Candidate mutations in a three-helix minibinder against an Hpt domain-containing protein

Target, Hpt domain-containing protein from Rhodopseudomonas faecalis (possibly one domain of it): MNESSPRPSTLKSLFTRFLQNTADDDPSVSAAPSVTPPPAVSAAQSTTLAVPRATYDAMADEIGAEAVEEIAKVFVRDTETRLKMFESTALDSARDTIQREAHSLKSAAGTFGLFELADAARELENNAHELDATGYRTLTGRLRSLFDQARTVGAGTDQLILLTTG
Starting binder, 69 residues: SRRRRRRFLGNRYGLFYDRYRRNRSTARELLALAEAAGDPDLADFARRLRAMIERYERIIDFLERARRR

Predicted structure:
């Protein structure tokens, strides 16, 4: 009974499907050397994340530029989801959840060097059980403003790298 | 009904972390099968899987260190 090993053609099919499902993860699949399009004609808006150059360089040295770009896409999506949750949630019914999500946002923003955003998230984390509704809305608005600011910075400085986040 | 939310709550990039761990596990299984087959036609696939596994391990380790803060 030696039928536990699939045939090579079946393995190639599995590999191909796996590779298609993980296209952003495999450098060989995304190995087209000219991935940077010419200047975007007018679509350069909130599809980027501005990250300090020193932070980007340290991350890229450790895990590679392509992985940094992948985790930046997840960071942006997760942060948008968190901000929407904060904006739609009645504070008194969810203070523990808000505290945990603010902690996660603080940590993630800090990893990308977005220190103003991380500091505002720390303030929410530290005060989740003491804020009133007005303070909560003010702080949530500040989180949104800081996040959107990091998404809309133009190509303007040598201190910031713009990551494509979709 | 699964308890996978614990991993998300314990990580900076929970959904992403779980995706890399799952993909690492799948890549390891595929690599083991490709190596057991011993077919030269699978050598390139095995090489790509090893590279992906190394990349996943670096990313997972990075995310785990970031989580400890």
């Amino acid at each position: 009974m030696n039928e536990s090993s699939p045939r090579p053609s079946t393995l190639k099919s599995l590999f191909t499907r796996f590779l298609q499902n993980t296209a952003d993860d495999d450098p060989s699949v995304s190995a087209a050397p000219s991935v940077t399009p010419p200047p975007a004609v007018s679509a350069a808006q909130s599809t980027t994340l501005a990250v300090p150059r020193a932070t980007y360089d340290a991350m890229a040295d450790e895990i590679g530029a392509e992985a940094v770009e992948e985790i930046a896409k997840v960071f942006v999506r997760d942060t948008e989801t968190r901000l929407k949750m904060f904006e739609s949630t009645a504070l008194d019914s969810a203070r523990d959840t808000i505290q945990r999500e603010a902690h996660s946002l603080k940590s993630a923003a800090g990893t990308f060097g977005l220190f103003e955003l991380a500091d505002a998230a720390r303030e929410l984390e530290n005060n989740a059980h003491e804020l009133d509704a007005t303070g909560y809305r003010t702080l949530t608005g500040r989180l949104r403003s800081l996040f959107d600011q990091a998404r809309t910075v133009g190509a303007g400085t040598d201190q910031l790298i713009l990551l494509t986040t979709g | 009904s699964r308890r996978r939310r614990r991993r998300f709550l314990g990580n900076r990039y929970g959904l992403f972390y779980d995706r890399y761990r799952r993909n690492r596990s799948t890549a390891r299984e595929l690599l083991a099968l490709a190596e057991a087959a011993g077919d030269p036609d699978l050598a390139d696939f095995a090489r790509r899987l090893r590279a992906m596994i190394e990349r996943y391990e670096r990313i997972i380790d990075f995310l785990e260190r970031a989580r400890r803060r």

The target site is built mostly from helices. One part is a greasy strip containing Leu11, Phe15, Phe18 and Leu19. A second part includes Ile63, Ala67, Ile71 and Val74, with Thr111 and Phe112 nearby. Acidic residues surround these surfaces: Asp24, Asp25 and Asp26 in a loop, and Glu62, Glu66 and Glu70 along a helix. Lys12 adds a positive charge beside the first strip.

The starting binder has three helices and meets the target mainly through helices 2 and 3. Its Leu30, Leu33, Leu42, Phe45 and Leu49 cover the first strip, while Phe16 and Ile59 cover the second. Several binder arginines face the acidic residues. The structures and binding effects described here are all computed, not measured, and only experiments could confirm them.

Each candidate is compared with the parent sequence, meaning the best design so far.

1. The first candidate has glutamate in place of Asp39, in the loop between helices 2 and 3, and histidine in place of Arg58, in helix 3. The pair is predicted to be harmless, with affinity about equal to the parent's, and the parent sequence stays as it was. Glu39 still rests against target Pro8, as Asp39 did. Arg58 only grazes target Glu62 and Ile63, whereas His58 hydrogen-bonds to target Glu66 and packs against it. Binder Leu15 and Phe16 also pick up contacts with target Ser104, Ala108 and Thr111. The contacts do not explain why these gains bring no predicted benefit.

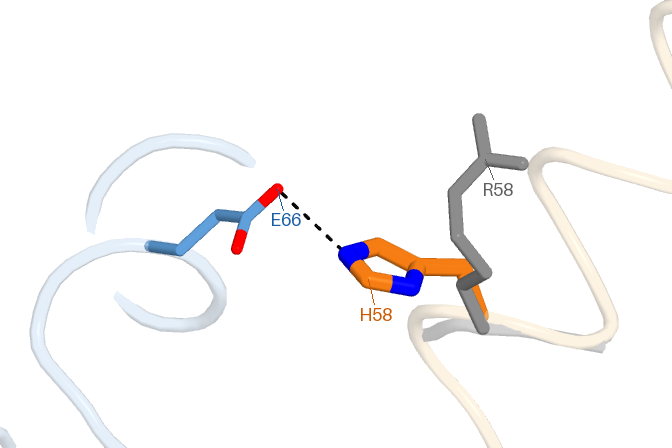
Histidine in place of binder Arg58, shown with target Glu66; the old side chain is gray, the new one orange and the target residue blue. The close-ups each come from a single predicted structure, whose polar contacts are dashed; the text goes by what most predictions agree on, which may be fewer bonds.

2. This candidate combines glutamate in place of Leu9 (helix 1), tryptophan in place of Phe45 (helix 3) and tyrosine in place of Arg58. Predicted affinity is lower, so none of the three is kept. In the parent, Phe45 lies on target Lys12 and Phe15, while Leu9 and Arg58 have only marginal contact with the target. The candidate's own pose is too uncertain to read new contacts from. Tryptophan is larger than phenylalanine and may not fit as well beside Phe15, but the three mutations cannot be separated.

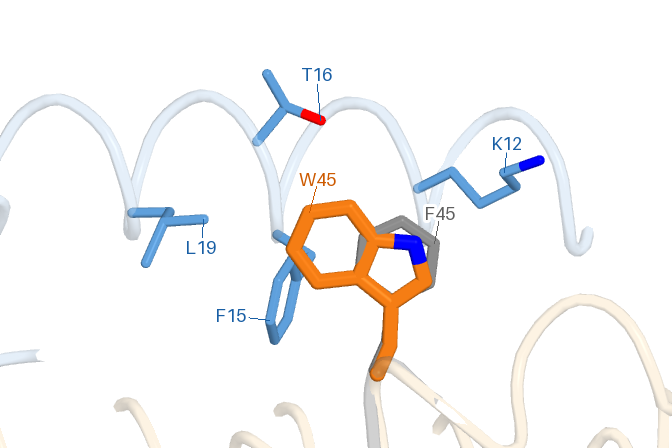
Tryptophan in place of binder Phe45, shown with target Lys12, Phe15, Thr16 and Leu19.

3. Here isoleucine stands in place of Ala27 in helix 2, and histidine in place of Arg65 in helix 3. The candidate is predicted to bind more weakly, and the parent sequence is unchanged. Ala27 sits directly on target Phe18, and Arg65 forms a salt bridge with target Glu62. No dependable arrangement is predicted for the replacements. One plausible reason for the loss is the extra bulk of isoleucine where the helix meets Phe18. The weaker positive character of histidine at position 65 could matter too, so the blame stays shared.

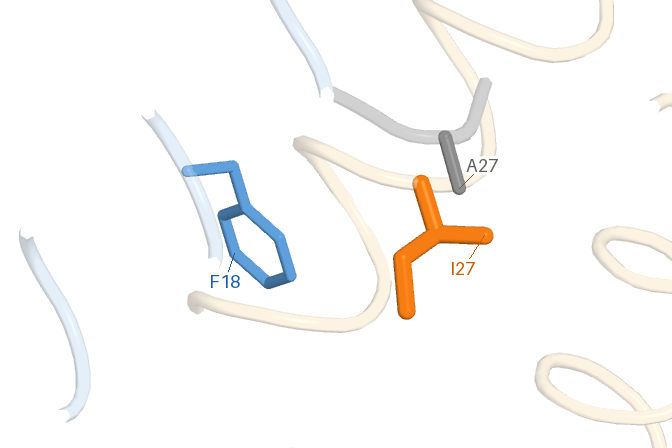
Isoleucine in place of binder Ala27, shown with target Phe18.

4. Valine replaces Asn23, threonine replaces Ala27, and glutamate replaces Arg65. Together they are predicted to be harmful, and the parent sequence is retained. Asn23 hydrogen-bonds to target Asp25, Ala27 packs on target Phe18, and Arg65 pairs with target Glu62. The new interface is not predicted with confidence. Glutamate at position 65 probably hurts in this parent, because it puts a negative charge where a positive one was paired with Glu62. The other two mutations may contribute as well.

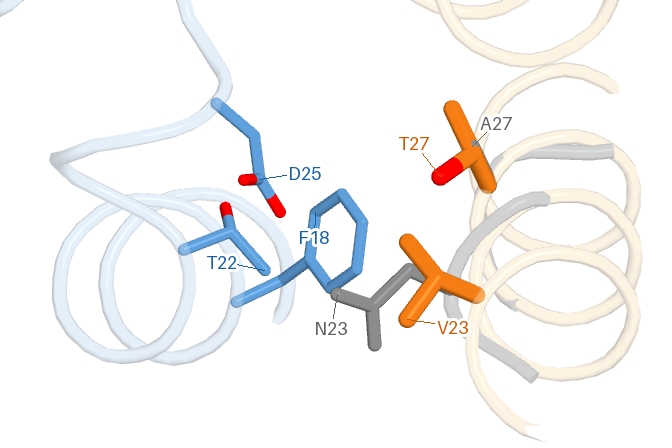
Valine in place of binder Asn23 and threonine in place of binder Ala27, shown with target Phe18, Thr22 and Asp25.

5. Three arginines change at once: proline in place of Arg12, in the loop before helix 2, alanine in place of Arg19 in helix 2, and isoleucine in place of Arg48 in helix 3. Predicted affinity is lower, and all three arginines stay. Arg12 merely skims target Thr111. Arg19 forms a salt bridge with target Asp25, while Arg48 packs on target Leu19 and pairs with target Asp26. New contacts cannot be read reliably. A likely cost is the charge of Arg48, since isoleucine cannot form a salt bridge with Asp26, though the trio does not isolate it.

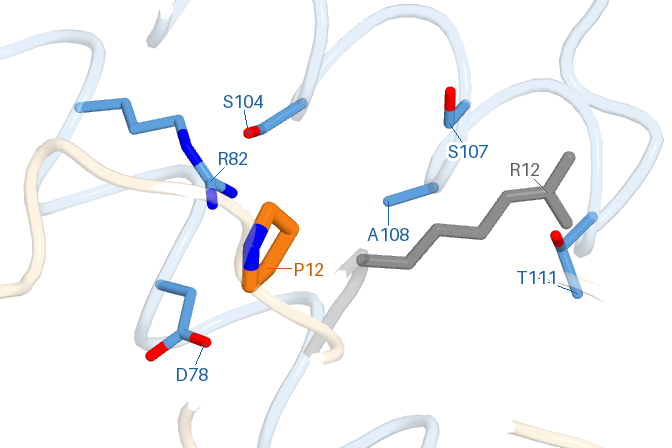
Proline in place of binder Arg12, shown with target Asp78, Arg82, Ser104, Ser107, Ala108 and Thr111.

6. The mutations are lysine in place of Arg12, tyrosine in place of Phe45 and phenylalanine in place of Met52, the last in helix 3. This candidate is predicted to bind more weakly than the parent, which carries on unaltered. Met52 touches target Phe18, Leu19 and Asp26, and Phe45 covers Lys12 and Phe15. The replacements have no trustworthy placement. Phenylalanine is stiffer than methionine and may settle less easily at position 52, but the lysine and tyrosine mutations remain possible causes.

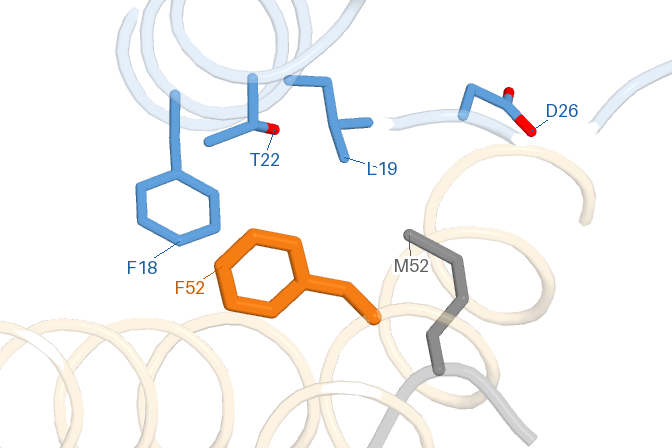
Phenylalanine in place of binder Met52, shown with target Phe18, Leu19, Thr22 and Asp26.

7. Methionine replaces Arg4 in helix 1, arginine replaces Ser25 in helix 2, and arginine replaces Phe62 in helix 3. The set is predicted to be helpful, and all three mutations enter the parent sequence. Phe62 packs on target Met59, Glu62 and Ile63. Arg62 instead lies against target Glu66 and Ala67 and forms a salt bridge with Glu66. Positions 4 and 25 have no lasting target contact before or after. Tyr13 also gains contact with target Glu62, and Leu15 with Ser104 and Ala108. A positive side chain probably suits this acidic stretch better than a greasy ring.

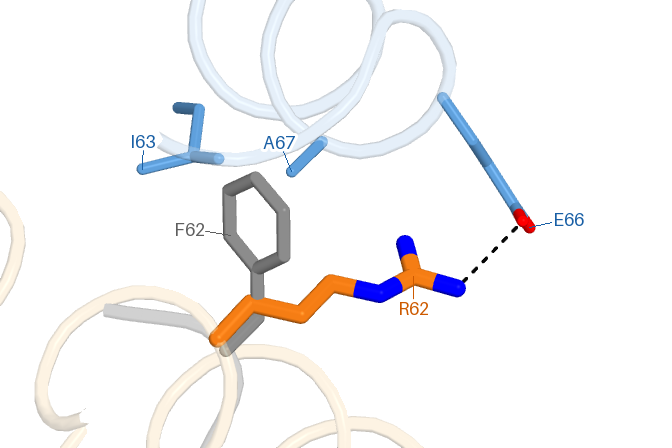
Arginine in place of binder Phe62, shown with target Ile63, Glu66 and Ala67.

8. This candidate carries histidine in place of Arg12, methionine in place of Phe16 and valine in place of Leu49. Predicted affinity is far lower, and the parent sequence is kept. Phe16 is deeply engaged, touching target Ile71, Val74, Phe75, Ala108, Thr111 and Phe112. Leu49 packs on target Phe15 and Phe18, and Arg12 hydrogen-bonds with Thr111 through both its backbone and its side chain. The prediction gives no clear view of the replacements. Losing the aromatic ring of Phe16 is a likely contributor, but the shorter valine at position 49 could also weaken the packing.

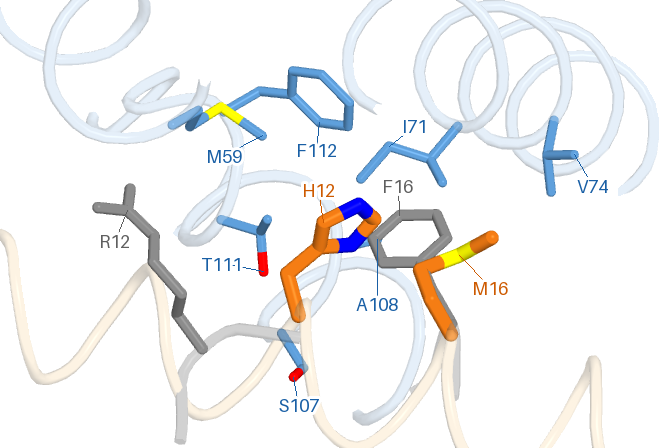
Histidine in place of binder Arg12 and methionine in place of binder Phe16, shown with target Met59, Ile71, Val74, Ser107, Ala108, Thr111 and Phe112.

9. Glutamine takes the place of Leu15 in helix 2, and valine the place of Ile59 in helix 3. The pair is predicted to bind far more tightly, and both mutations are carried forward. Leu15 packs on target Ser104 and Ala108, whereas Gln15 hydrogen-bonds to target Arg82 and to the backbone of Ser104. Val59 keeps the contacts of Ile59 with target Ala67 and Glu70. Tyr20 newly hydrogen-bonds to Glu70, while Asn23 loses its hydrogen bond to Asp25. The polar side chain of glutamine probably suits its polar neighbors better than leucine does, although the shared result does not prove it.

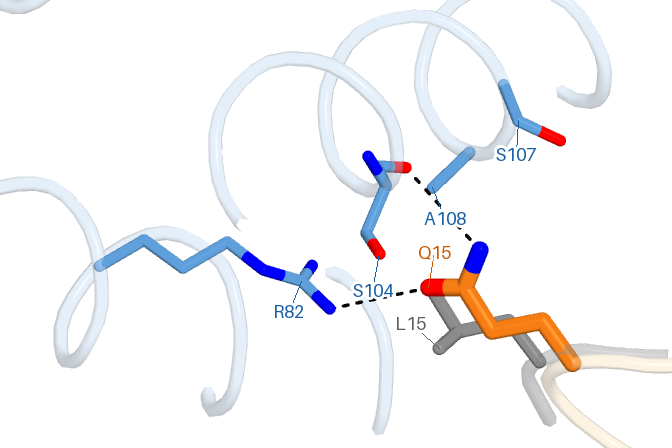
Glutamine in place of binder Leu15, shown with target Arg82, Ser104, Ser107 and Ala108.

10. Lysine stands in place of Tyr13, serine in place of Asp41 and phenylalanine in place of Leu42. These are predicted to be very harmful together, and none is adopted. Tyr13, at the start of helix 2, hydrogen-bonds to target Glu62 and packs on Glu62, Ile63, Ile71 and Thr111. Leu42 covers target Leu11, Lys12 and Phe15, while Asp41 has only a passing contact with Lys12. The altered interface cannot be placed with confidence. Lysine lacks the aromatic surface that Tyr13 lays on the isoleucines, which may explain part of the loss.

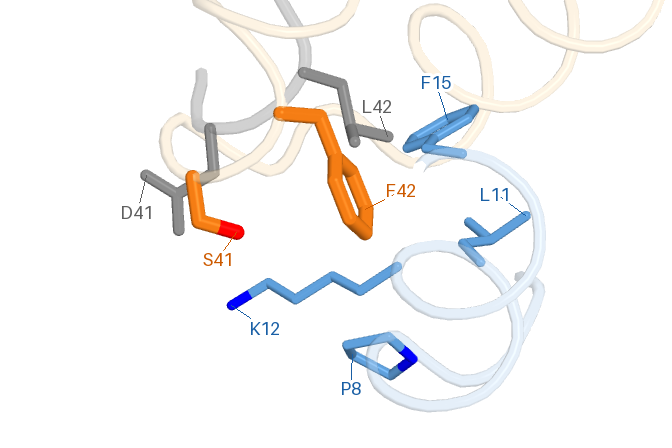
Phenylalanine in place of binder Leu42 and serine in place of binder Asp41, shown with target Pro8, Leu11, Lys12 and Phe15.

11. Two helix 3 residues change, with tyrosine in place of Met52 and glutamine in place of Arg55. The candidate is predicted to bind more weakly, so the parent sequence remains. Met52 packs on target Phe18, Leu19 and Asp24, but Tyr52 keeps only Leu19. Arg55 forms salt bridges with target Asp24 and Glu70. Gln55 holds on to Glu70 through packing and a hydrogen bond, but loses Asp24. Leu30 and Ala34 also let go of Phe15, while Leu42, Arg48 and Tyr56 gain contacts. Neutral glutamine cannot replace the salt bridges, which is a likely part of the predicted loss.

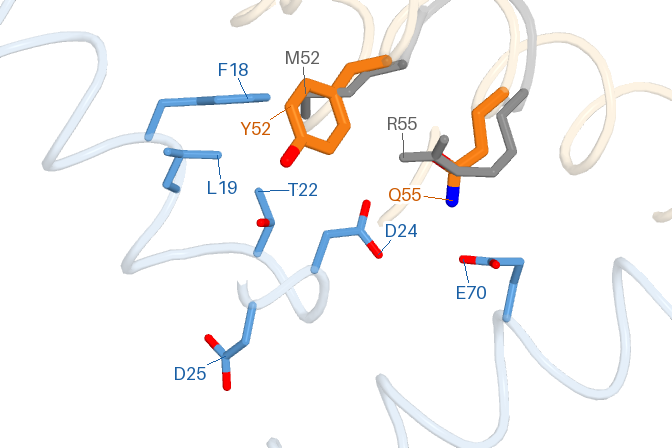
Tyrosine in place of binder Met52 and glutamine in place of binder Arg55, shown with target Phe18, Leu19, Thr22, Asp24, Asp25 and Glu70.

12. The mutations are histidine in place of Leu9, isoleucine in place of Leu49 and asparagine in place of Tyr56. Predicted affinity is far lower, and the parent sequence does not change. Leu49 packs on target Phe15 and Phe18. Tyr56 lies at the edge of Phe18, Thr22 and Asp24, and Leu9 has no settled target contact. The new side chains are not confidently positioned. Isoleucine is as greasy as leucine but differently branched, so a poorer fit against the two phenylalanines is possible. The loss of the Tyr56 ring is another candidate cause.

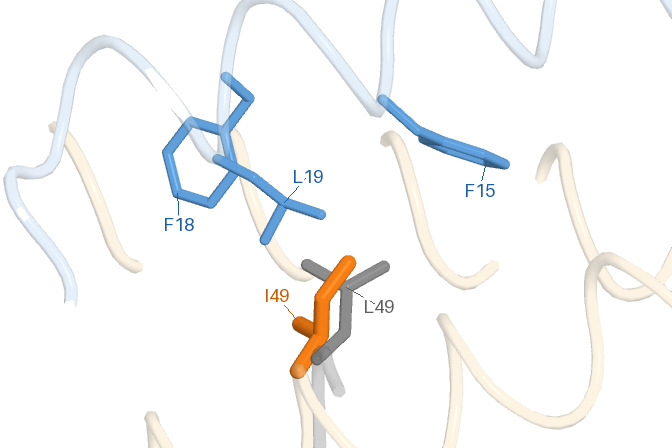
Isoleucine in place of binder Leu49, shown with target Phe15, Phe18 and Leu19.

13. Aspartate replaces Arg12, histidine replaces Tyr13 and glutamate replaces Asp41. The trio is predicted to bind far more weakly and is set aside. Arg12 packs on target Thr111 and makes a backbone hydrogen bond to it. Tyr13 again provides its hydrogen bond to Glu62 and its packing on Ile63, Ile71 and Thr111, while Asp41 stays at the fringe near Lys12. No firm contacts can be assigned to the new residues. Histidine has a smaller ring than tyrosine and may cover this patch less fully, but the charge reversal at position 12 is not ruled out.

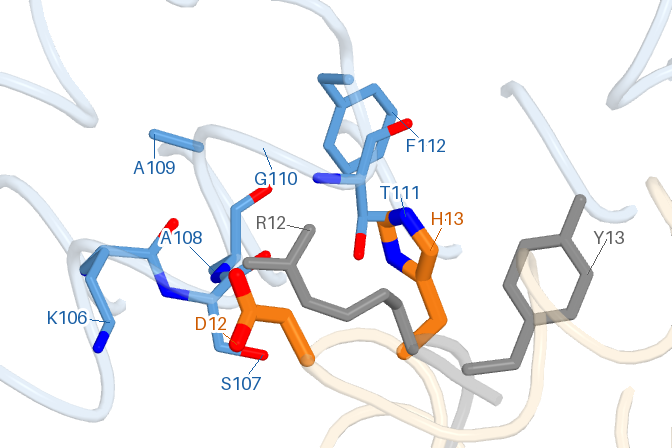
Aspartate in place of binder Arg12 and histidine in place of binder Tyr13, shown with target Lys106, Ser107, Ala108, Ala109, Gly110, Thr111 and Phe112.

14. Tyrosine replaces Leu9, glycine replaces Ala27 and tyrosine replaces Arg55. Predicted affinity is far lower, and the parent sequence stands. Arg55 gives up its salt bridges with target Asp24 and Glu70, and Tyr55 packs on Asp25 instead. Gly27 only skirts Phe18, where Ala27 packs properly. Position 9 has no stable target contact in either version. The Tyr20 hydrogen bond to Glu70 and the Arg58 salt bridge to Glu66 also disappear. Tyrosine brings no positive charge to this acidic area, a likely reason for some of the loss.

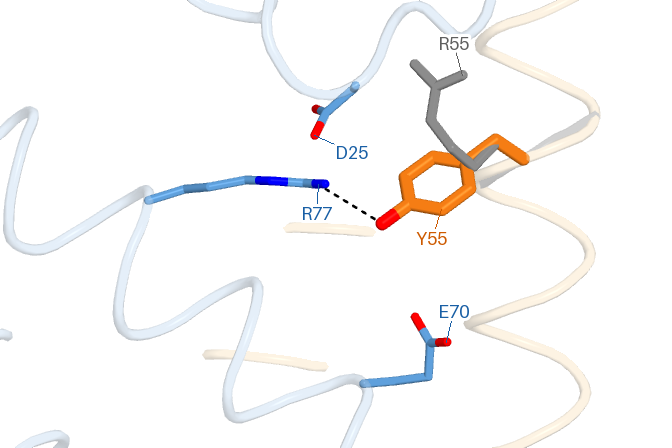
Tyrosine in place of binder Arg55, shown with target Asp25, Glu70 and Arg77.

15. Histidine stands in place of Arg55 and threonine in place of Ala66, both in helix 3. The pair is predicted to be very harmful, and the parent sequence is kept. His55 packs on target Asp25, Pro27 and Glu70 but forms neither of the salt bridges that Arg55 makes with Asp24 and Glu70. Thr66 actually packs more firmly on Glu62 and Ile63 than Ala66 does. Elsewhere, Tyr20 loses its hydrogen bond to Glu70, and Val59 its contact with Ala67. Histidine is shorter than arginine and often uncharged, so it is probably a poor substitute here.

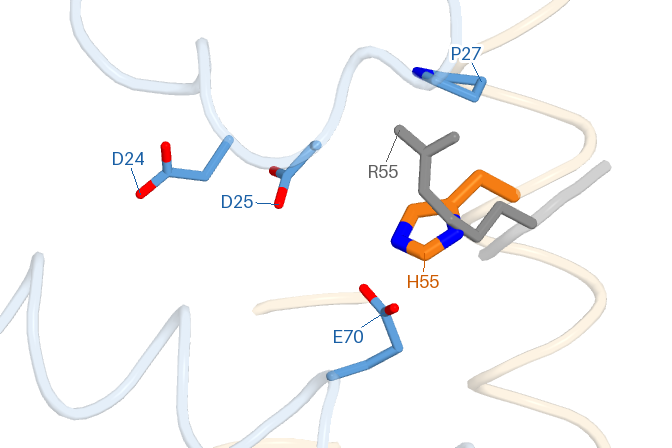
Histidine in place of binder Arg55, shown with target Asp24, Asp25, Pro27 and Glu70.

16. This candidate has histidine in place of Tyr20, serine in place of Met52 and glutamate in place of Arg65. It is predicted to bind more tightly, and all three mutations join the parent sequence. His20 keeps its packing on target Glu70 and Ile71 but loses the hydrogen bonds to Glu70 and the contact with Val74. Ser52 exchanges packing on Phe18 and Leu19 for a hydrogen bond to Asp24. Position 65 has no steady contact in this parent or in the candidate, so its earlier pairing with Glu62 is no longer at stake. The small, polar serine may suit Asp24, but the gain belongs to the set.

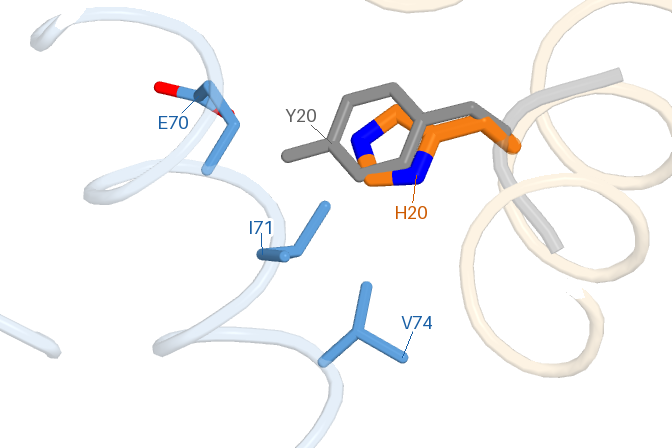
Histidine in place of binder Tyr20, shown with target Glu70, Ile71 and Val74.

17. Tryptophan replaces Gln15, leucine replaces Ala34 and threonine replaces Arg62. Predicted affinity is far lower, and none of these goes forward. Gln15 hydrogen-bonds to target Arg82 and the backbone of Ser104. Ala34 packs on Phe15, and Arg62 both packs on Ile63 and hydrogen-bonds to its backbone. The replacements are left without a credible pose. Tryptophan is much larger than glutamine and is unlikely to reproduce its two hydrogen bonds, though the mutations at positions 34 and 62 may also do damage.

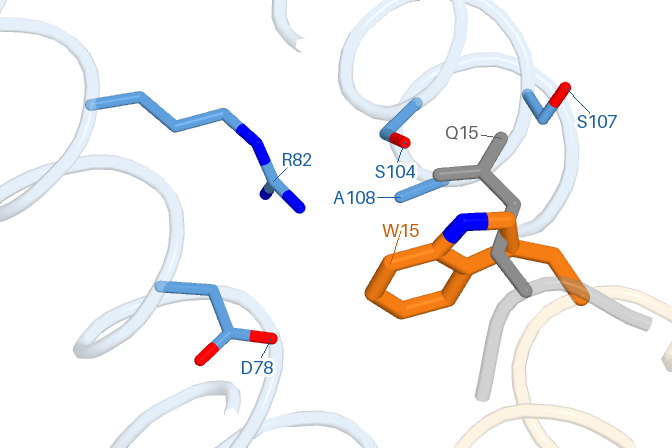
Tryptophan in place of binder Gln15, shown with target Asp78, Arg82, Ser104, Ser107 and Ala108.

18. Proline takes the place of Arg12, alanine the place of Arg19 and aspartate the place of Phe45. The combination is predicted to be helpful and becomes part of the parent sequence. Pro12 keeps the backbone hydrogen bond to target Thr111 but loses the salt bridge of Arg12 with Glu62. Ala19 still packs on Val74 without the former salt bridge to Asp78. Asp45 stays against Lys12 and Phe15, loses Leu19 and gains a salt bridge with Lys12. That pairing of opposite charges is a likely benefit, although no single mutation is isolated.

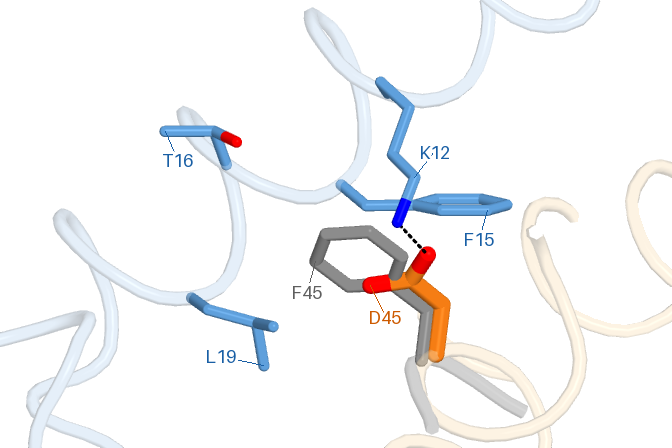
Aspartate in place of binder Phe45, shown with target Lys12, Phe15, Thr16 and Leu19.

19. Valine stands in place of Phe8, arginine in place of Leu33 and isoleucine in place of Leu63. The candidate is predicted to bind far more weakly, and the parent sequence is left as it is. Arg33 still touches target Leu11, and the new isoleucine still touches target Ile63. Position 8 has no regular target contact either way. Ala19 loses Val74, and Ser52 loses its hydrogen bond to Asp24. A charged arginine is probably less suited than leucine to greasy Leu11, but the listed contacts do not account for so large a predicted drop.

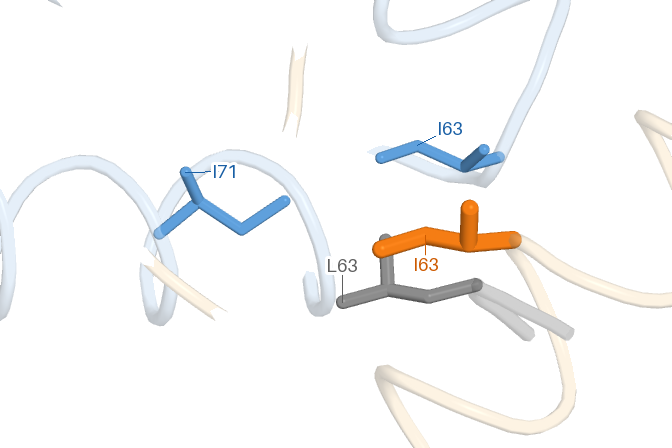
Isoleucine in place of binder Leu63, shown with target Ile63 and Ile71.

The best design overall is therefore the parent sequence formed at candidate 18. It is predicted to bind far more tightly than the starting binder, and its interface is predicted with confidence.

Final binder: SRRMRRRFLGNPYGQFYDAHRRNRRTARELLALAEAAGDPDLADDARRLRASIERYERVIDRLEEARRR

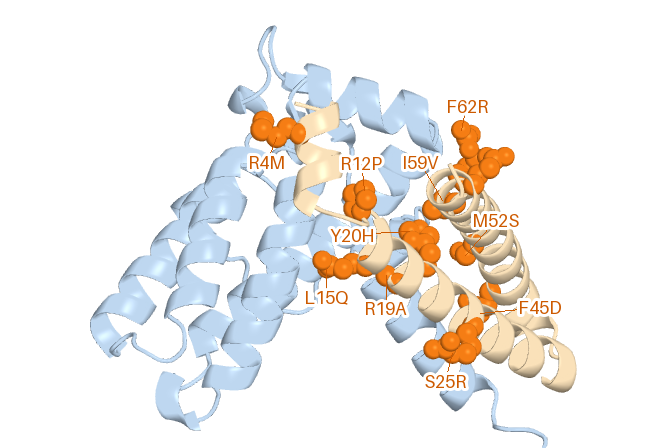
The whole final complex, with the target pale blue, the binder pale orange and the side chains that differ from the start shown as orange spheres.

What this target wants from a binder, according to the predictions, is a greasy core with well-matched polar and charged residues around it. Along target Leu11, Phe15 and Phe18, they favor leucine at binder positions 30, 33, 42 and 49, with alanine at 27 and 34. Every tested change at 27, 42 and 49 belongs to a weaker candidate, including modest changes in size or shape. On the second greasy surface, they favor phenylalanine at 16 and tyrosine at 13, where the ring packs and a hydrogen bond reaches Glu62. Valine at 59 is compatible with a strong predicted result.

Around that core, the side chain should match its neighbor. Arginine at 55 has the most consistent support: glutamine, tyrosine and histidine there all appear in weaker candidates, and all lose its salt bridges to Asp24 and Glu70. Arginine at 62 also suits the acidic helix. Glutamine at 15 fits Arg82 and Ser104, aspartate at 45 fits Lys12, and serine at 52 fits Asp24, though each arrived in a helpful set rather than alone.

The predictions advise against bulky aromatic residues at 15 and 52, and against giving up the ring at 13 or 16. They also show that context matters. Proline at 12 and alanine at 19 appear in both a weaker and a stronger candidate, and glutamate at 65 is tolerated once that position no longer pairs with Glu62. Because most mutations were tested in groups, these preferences are best treated as starting points for single-mutation tests.